The starting design is a nanobody against a putative cupin domain-containing protein from a viral metagenome.

Target sequence: MKFEKIHEDNRGEIYLVLDALREGRELTLFTTRNGYARGGCIHRKSGESCVVIKGEIKYWIGDNTPIIMSRGDTCYIEAGVPHYFVALTDETVVMEWGALPEEKKEKYPPSRFIVDIINKRRSGIR

Starting nanobody: QVQLVESGGGVVQTGDSLMLSCTVSGHISLENIMGWFRQTPRKQREFVAAIDLEFGITIYGNSVKGRFTVSRDNAKNMVYLRMNSLKPEDTAVYFCAVNGPEDLRYYKVKAYAYWGQGTQVTVSS

The two are predicted to dock like this:
């Protein structure tokens, strides 16, 4: 198991927990401070599983009614379905896996617009 | 209670430019998104453009990207849609709208709580 910080910003940290050693799938862990959003991307070829390890999130998956997820809750996101979540508690920990390592995350402009607004409002930076 | 009034519509020729205005009266927040939609008879309203009032972040429908520009003047409570290089397929009734609280799905008609009456834009061949 690898535990390497691959990104950090005012929202929290992203760790690569398990790289493509088995089946070419990635396992990542996200820490997210209350009120910040993550996501706004799609994976066109692979689906993705998600579990909440700590805290609560609100998850918009496709056009579905958003769901509240707490510790131990899981969901599956089909390939090509845009998704983003907002942390409802401080600090949330979410793990996601199943994405192919060679498949680059594609920004989804409708969701990226929403995520960017949420994060700018939360940070207070203009 | 929020009221929206569009103006600036009219009849123009292919290739012309036109600027629509949307005047907002009543209480809106900087946390609101203003959207522009258009509709032809027998079709659903099509998303045209949106702007976030607080940060001025803009986004455009694919059919108008590069030709249309949305902007705002928060001091005057106005939002604008400048339409360049107009085509006959841009002929429609144009509506401005303000989203409901915390609904940031700017491309969804359902996300918008207040709508103007619309203004007709007709682009001749």
């Amino acid at each position: 198991m690898k535990f390497e910080k691959i990104h950090e910003d005012n929202r929290g940290e992203i760790y690569l927990v398990l790289d493509a050693l088995r089946e070419g799938r990635e396992l990542t862990l996200f820490t997210t401070r209350n009120g910040y959003a993550r996501g706004g991307c799609i994976h066109r070829k692979s689906g993705e599983s998600c579990v909440v390890i700590k805290g609560e999130i609100k998850y918009w998956i496709g056009d579905n009614t958003p769901i509240i997820m707490s510790r131990g809750d899981t969901c599956y996101i089909e390939a090509g379905v845009p998704h983003y979540f907002v942390a409802l508690t401080d600090e949330t920990v979410v793990m996601e896996w199943g994405a192919l390592p060679e498949e680059k995350k594609e920004k989804y402009p409708p969701s990226r617009f929403i995520v960017d607004i949420i994060n700018k409002r939360r940070s207070g930076i203009r | 209670q929020v009221q929206l009034v569009e103006s600036g519509g009219g009849v123009v020729q292919t290739g012309d430019s036109l600027m629509l205005s949307c005047t907002v009266s009543g209480h809106i927040s900087l946390e609101n998104i203003m959207g522009w939609f258009r509709q032809t008879p027998r079709k659903q309203r099509e998303f045209v453009a949106a702007i976030d009032l607080e940060f001025g972040i803009t986004i455009y429908g694919n059919s108008v990207k590069g030709r249309f520009t949305v902007s705002r003047d928060n001091a005057k409570n106005m939002v604008y849609l400048r339409m360049n290089s107009l085509k006959p397929e841009d002929t429609a009734v144009y509506f401005c709208a303000v989203n409901g609280p915390e609904d940031l799905r700017y491309y969804k008609v359902k996300a918008y709580a207040y709508w103007g009456q619309g203004t007709q834009v007709t682009v001749s061949s």

Residues are numbered sequentially along each chain, not by an antibody scheme. The nanobody sits on a largely helical surface of the target. Its I33 (CDR1), I57 and I59 (CDR2) and Y106 (CDR3) gather around the target's F113. Nearby, its D52 and E54 form salt bridges with the target's R121, while its K108 pairs with the target's D63. All structures and outcomes here are computed predictions, not measurements.

Mutations are always in the nanobody, and the partners named for them belong to the target. Each step is compared with the current lead, initially the starting design.

## Step 1

Problem: F55 lies against K120, R121 and R126, and L104 against I114 and I118. What does F55E+L104Y do?

Solution: The modelled interaction gets weaker, and the pair is dropped. No reliable pose emerges, so contacts cannot explain why.

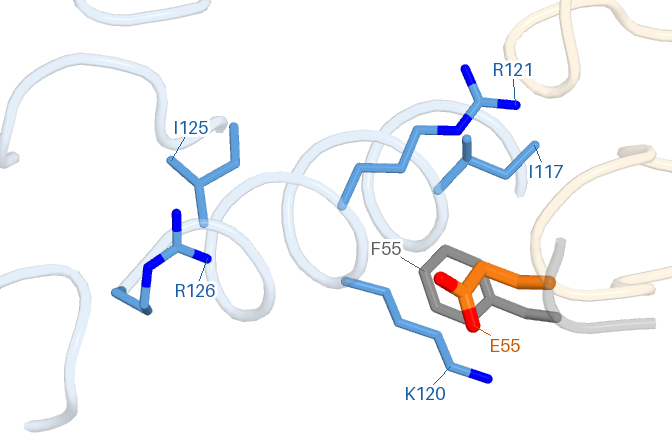
F55E near the target's K120, R121 and R126, with the old side chain gray, the new one orange and target residues blue. The close-ups each come from a single predicted structure, whose polar contacts are dashed; the discussion ignores those that don't recur across predictions.

## Step 2

Problem: With the same partners in play, how does the all-hydrophobic F55V+L104I fare?

Solution: It is less likely to bind, by the model, and is not kept. The pose is uncertain here too, but hydrophobicity alone seems insufficient.

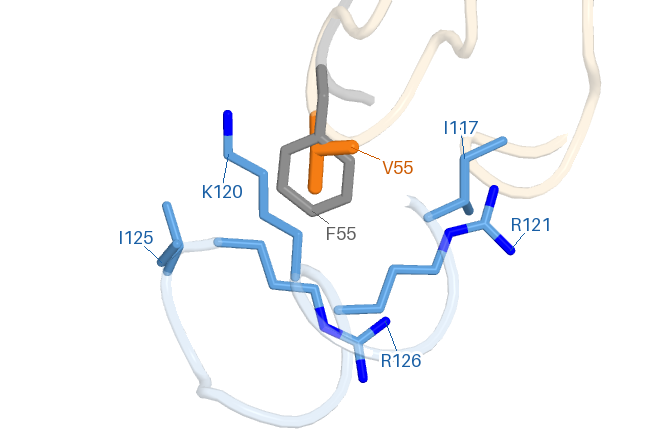
F55V beside the target's K120, R121 and R126.

## Step 3

Problem: N32 only grazes R121, while I33 touches F113 and I117. What follows from N32Y+I33M?

Solution: The modelled interaction is about the same, so the lead stands. Y32 remains marginal and M33 touches only F113. The nanobody's R105 gains contact with W60 and backbone hydrogen bonds to D63 and N64, perhaps offsetting the loss.

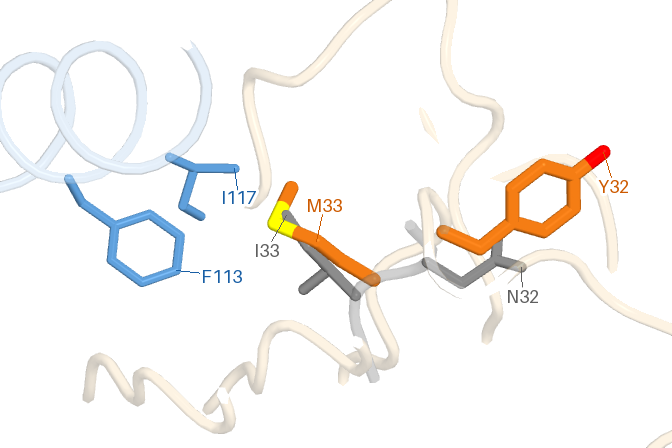
I33M and N32Y with the target's F113 and I117.

## Step 4

Problem: I59 rests on P109 and F113, and R105 brushes I114. Does I59K+R105F help or hurt?

Solution: It is computed to be unfavorable and is discarded. There is no trustworthy pose, though lysine's charge may suit that nonpolar patch poorly.

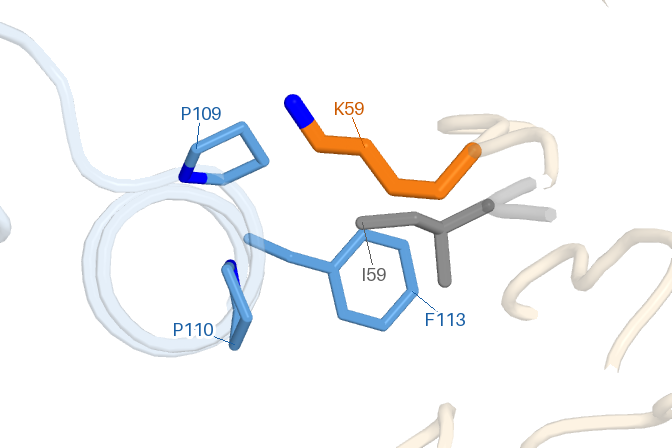
I59K with the target's P109, P110 and F113.

## Step 5

Problem: R105 skims I114, and Y106 leans on P110 and F113. What about R105K+Y106T?

Solution: The modelled interaction gets much stronger, making this the current lead. K105 lightly touches G62, D63 and I114, T106 just reaches F113, and the nanobody's I59 adds P110. Smaller side chains may let the nanobody settle better, but neither mutation can be credited alone.

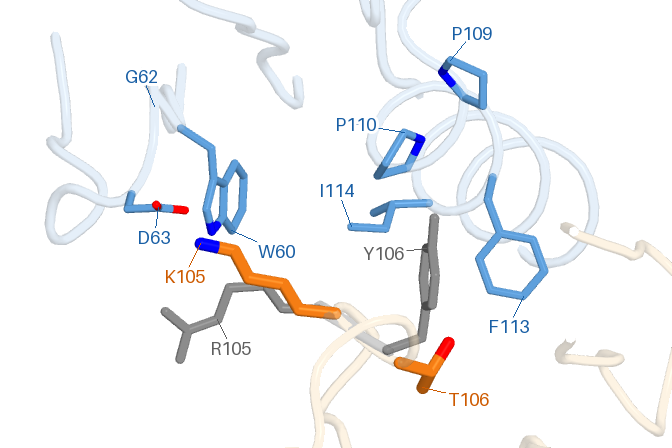
Y106T and R105K near the target's D63, P110, F113 and I114.

## Step 6

Problem: D52 touches I117 and salt-bridges to R121, while Y107 meets P110. How does D52E+Y107D compare?

Solution: It is more likely to bind, by the model, and is carried forward. Both positions keep their partners, and the nanobody's K108 loses its bridge to D63. Glutamate's extra reach may help, but the contacts do not explain the gain.

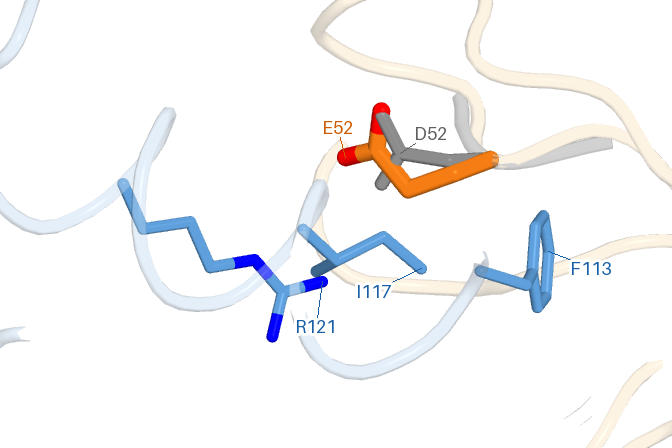
D52E with the target's F113, I117 and R121.

## Step 7

Problem: I33 now contacts F113, and I59 covers P109, P110 and F113. What comes of I33V+I59L?

Solution: The pair is computed to be favorable and joins the lead. Its partners are unchanged, while the nanobody's L104 picks up I117. A subtly better hydrophobic fit is plausible.

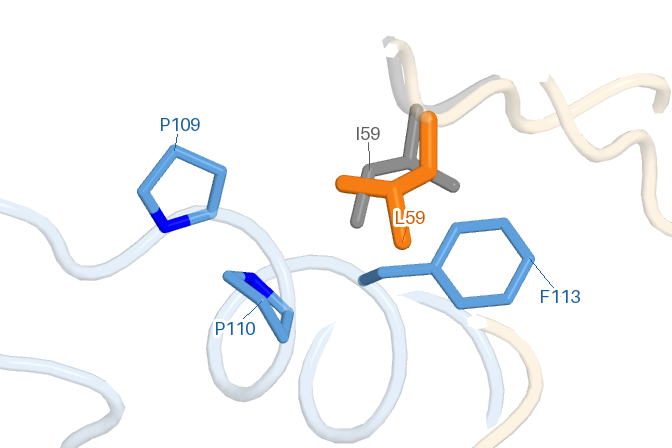
I59L against the target's P109, P110 and F113.

## Step 8

Problem: F55 spans K120, R121 and R126, and L59 covers P109, P110 and F113. What does F55N+L59I bring?

Solution: The modelled interaction weakens, so the lead is unchanged. I59 keeps the same partners, but N55 holds only K120. That lost coverage may outweigh a regained salt bridge from the nanobody's E54 to R121.

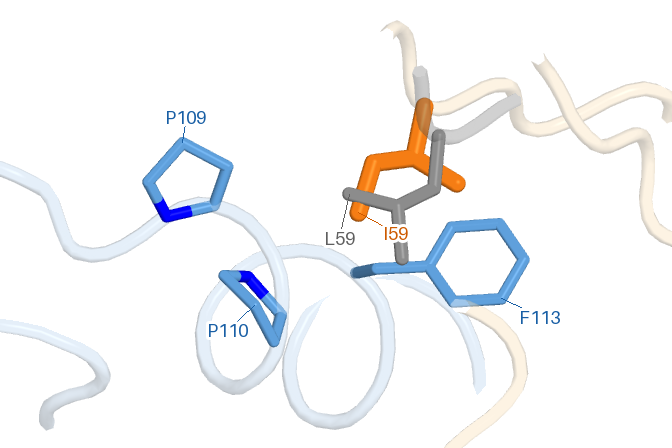
L59I with the target's P109, P110 and F113.

## Step 9

Problem: E31 touches R121 and makes a backbone hydrogen bond with it, while K108 has no steady partner. How does E31N+K108L fare?

Solution: It is much less likely to bind, by the model, and is set aside. N31 keeps only the hydrogen bond, and L108 finds no lasting contact. The nanobody's T106 gains a hydrogen bond to D63 as its D107 leaves P110, suggesting that CDR3 shifts.

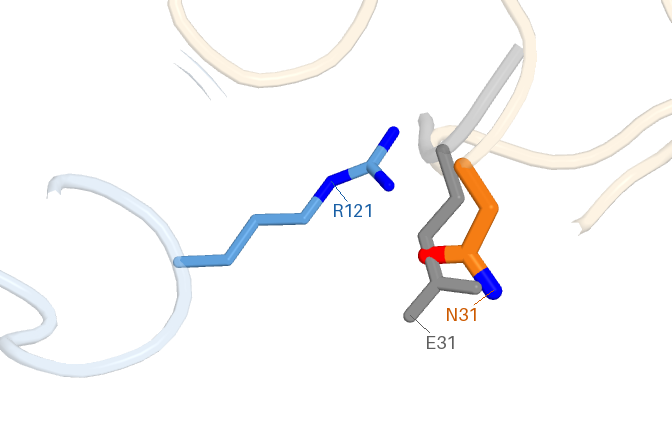
E31N beside the target's R121.

## Step 10

Problem: L59 sits on P109, P110 and F113, and K108 remains unpartnered. What happens with L59I+K108L?

Solution: This is computed to be strongly unfavorable and is not adopted. The mutated positions show no change in contacts, but the shifts at T106 and D107 recur, and the nanobody's L104 loses I117. K108L, shared with step 9, is the suspect, although it is never tested alone.

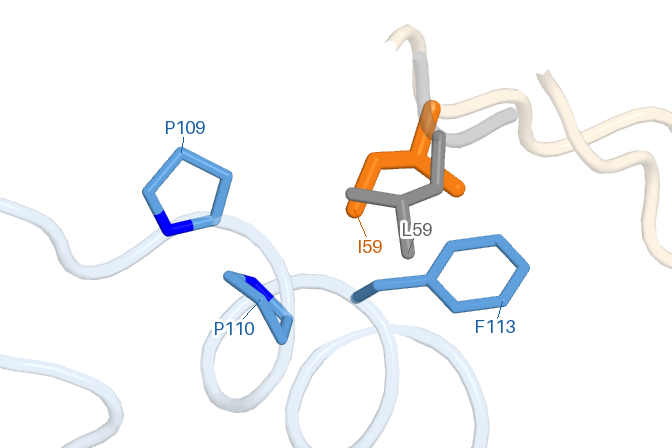
L59I next to the target's P109, P110 and F113.

## Step 11

Problem: F55 contacts K120, R121 and R126, and L59 contacts P109, P110 and F113. What is the effect of F55Y+L59Y?

Solution: The modelled interaction gets much weaker, and the lead stays. Y59 keeps its partners, while Y55 loses R126. Extra bulk or hydroxyl groups may fit poorly, though the contacts hardly account for so large a drop.

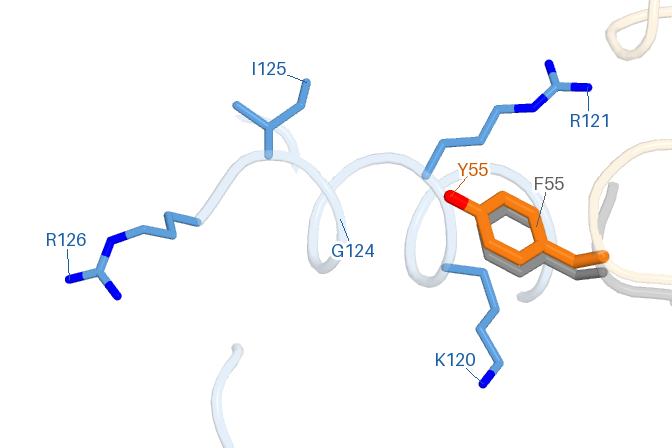
F55Y with the target's K120, R121 and R126.

## Step 12

Problem: E52 touches F113 and I117 and bridges to R121, whereas K108 has no regular contact. What does E52D+K108F change?

Solution: The design is less likely to bind, by the model, and is dropped. D52 keeps only I117, perhaps for lack of reach. F108 lands on P110 and F113, and the nanobody's A50 and E54 gain contacts, but its E31, L104 and D107 lose some. The rearrangement appears to cost more than it adds.

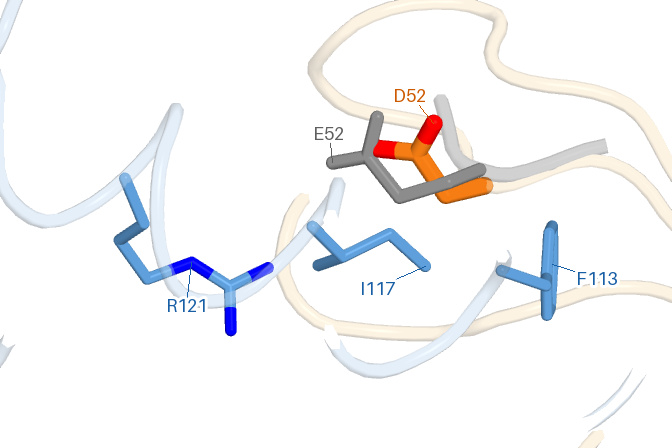
E52D with the target's F113, I117 and R121.

## Step 13

Problem: E52 pairs with R121 and touches F113 and I117, and F55 lies along K120, R121 and R126. What about E52V+F55E?

Solution: The combination is computed to be unfavorable and is left behind. V52 keeps the nonpolar contacts, and E55 takes over the salt bridge but misses R126. Relocating the charge apparently cannot replace the earlier arrangement.

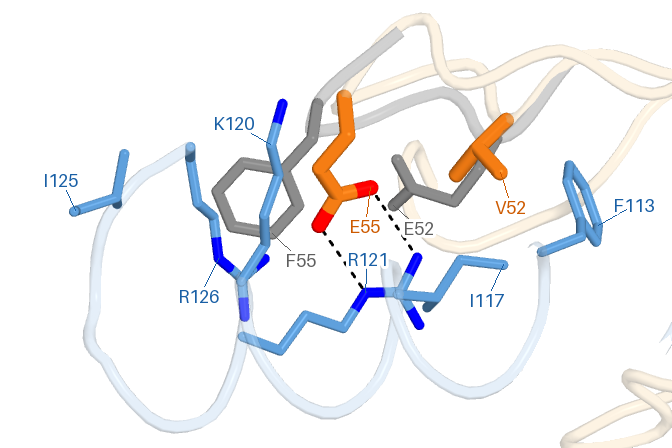
F55E and E52V near the target's F113, I117, K120 and R121.

## Step 14

Problem: F55 rests against K120, R121 and R126, and L104 against I114 and I117. How does F55M+L104I do?

Solution: The modelled interaction is weaker, so neither mutation is kept. M55 retains those partners and adds I117, but I104 makes no steady contact. Isoleucine branches nearer the backbone and may not reach as leucine does.

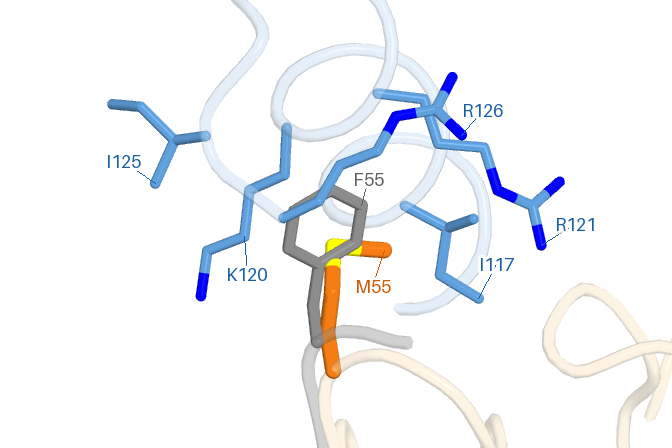
F55M among the target's I117, K120, R121 and R126.

## Step 15

Problem: L104 meets I114 and I117, and D107 meets P110. What results from L104I+D107G?

Solution: By the model, it is far less likely to bind, and the lead holds. Neither new residue keeps a stable contact. Glycine's flexibility may further loosen CDR3.

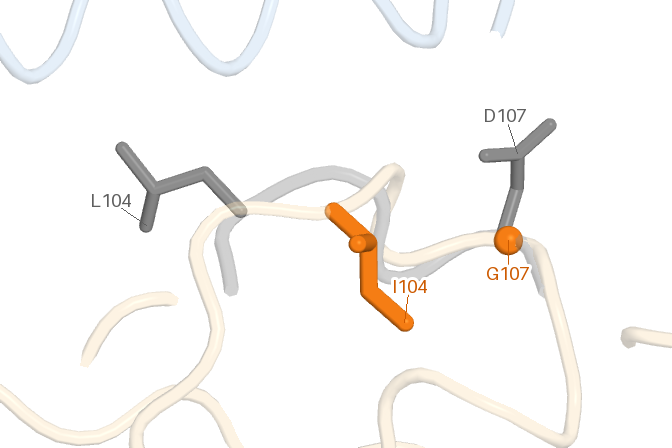
L104I and D107G, with the old binder laid onto the new pose and no target residue close enough to draw.

## What the target wants

The best design is the lead from step 7, carrying I33V+D52E+I59L+R105K+Y106T+Y107D. It is computed to be far more favorable than the start, with moderate confidence in its interface.

Final nanobody: QVQLVESGGGVVQTGDSLMLSCTVSGHISLENVMGWFRQTPRKQREFVAAIELEFGITLYGNSVKGRFTVSRDNAKNMVYLRMNSLKPEDTAVYFCAVNGPEDLKTDKVKAYAYWGQGTQVTVSS

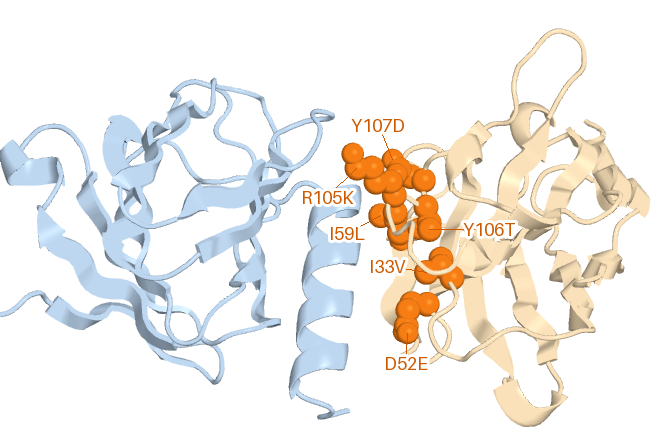
The final complex, with the target pale blue, the binder pale orange and side chains that differ from the start as orange spheres.

Because mutations come in pairs, single-position preferences are inferences. The predictions favor aliphatic side chains on the target's nonpolar surface: the nanobody's V33, I57 and L59 around F113, and its L104 on I114 and I117. At the target's basic end, they favor the nanobody's E52 bridging to R121, E31 and E54 making backbone hydrogen bonds with R121 and R126, and F55 lying across K120, R121 and R126.

In CDR3, the predictions favor K105 with a small T106, and D107 against the target's P110. They argue against replacing F55 or L104, putting lysine or tyrosine at 59 or glycine at 107, and making K108 hydrophobic, even though that lysine has no steady contact in the final design.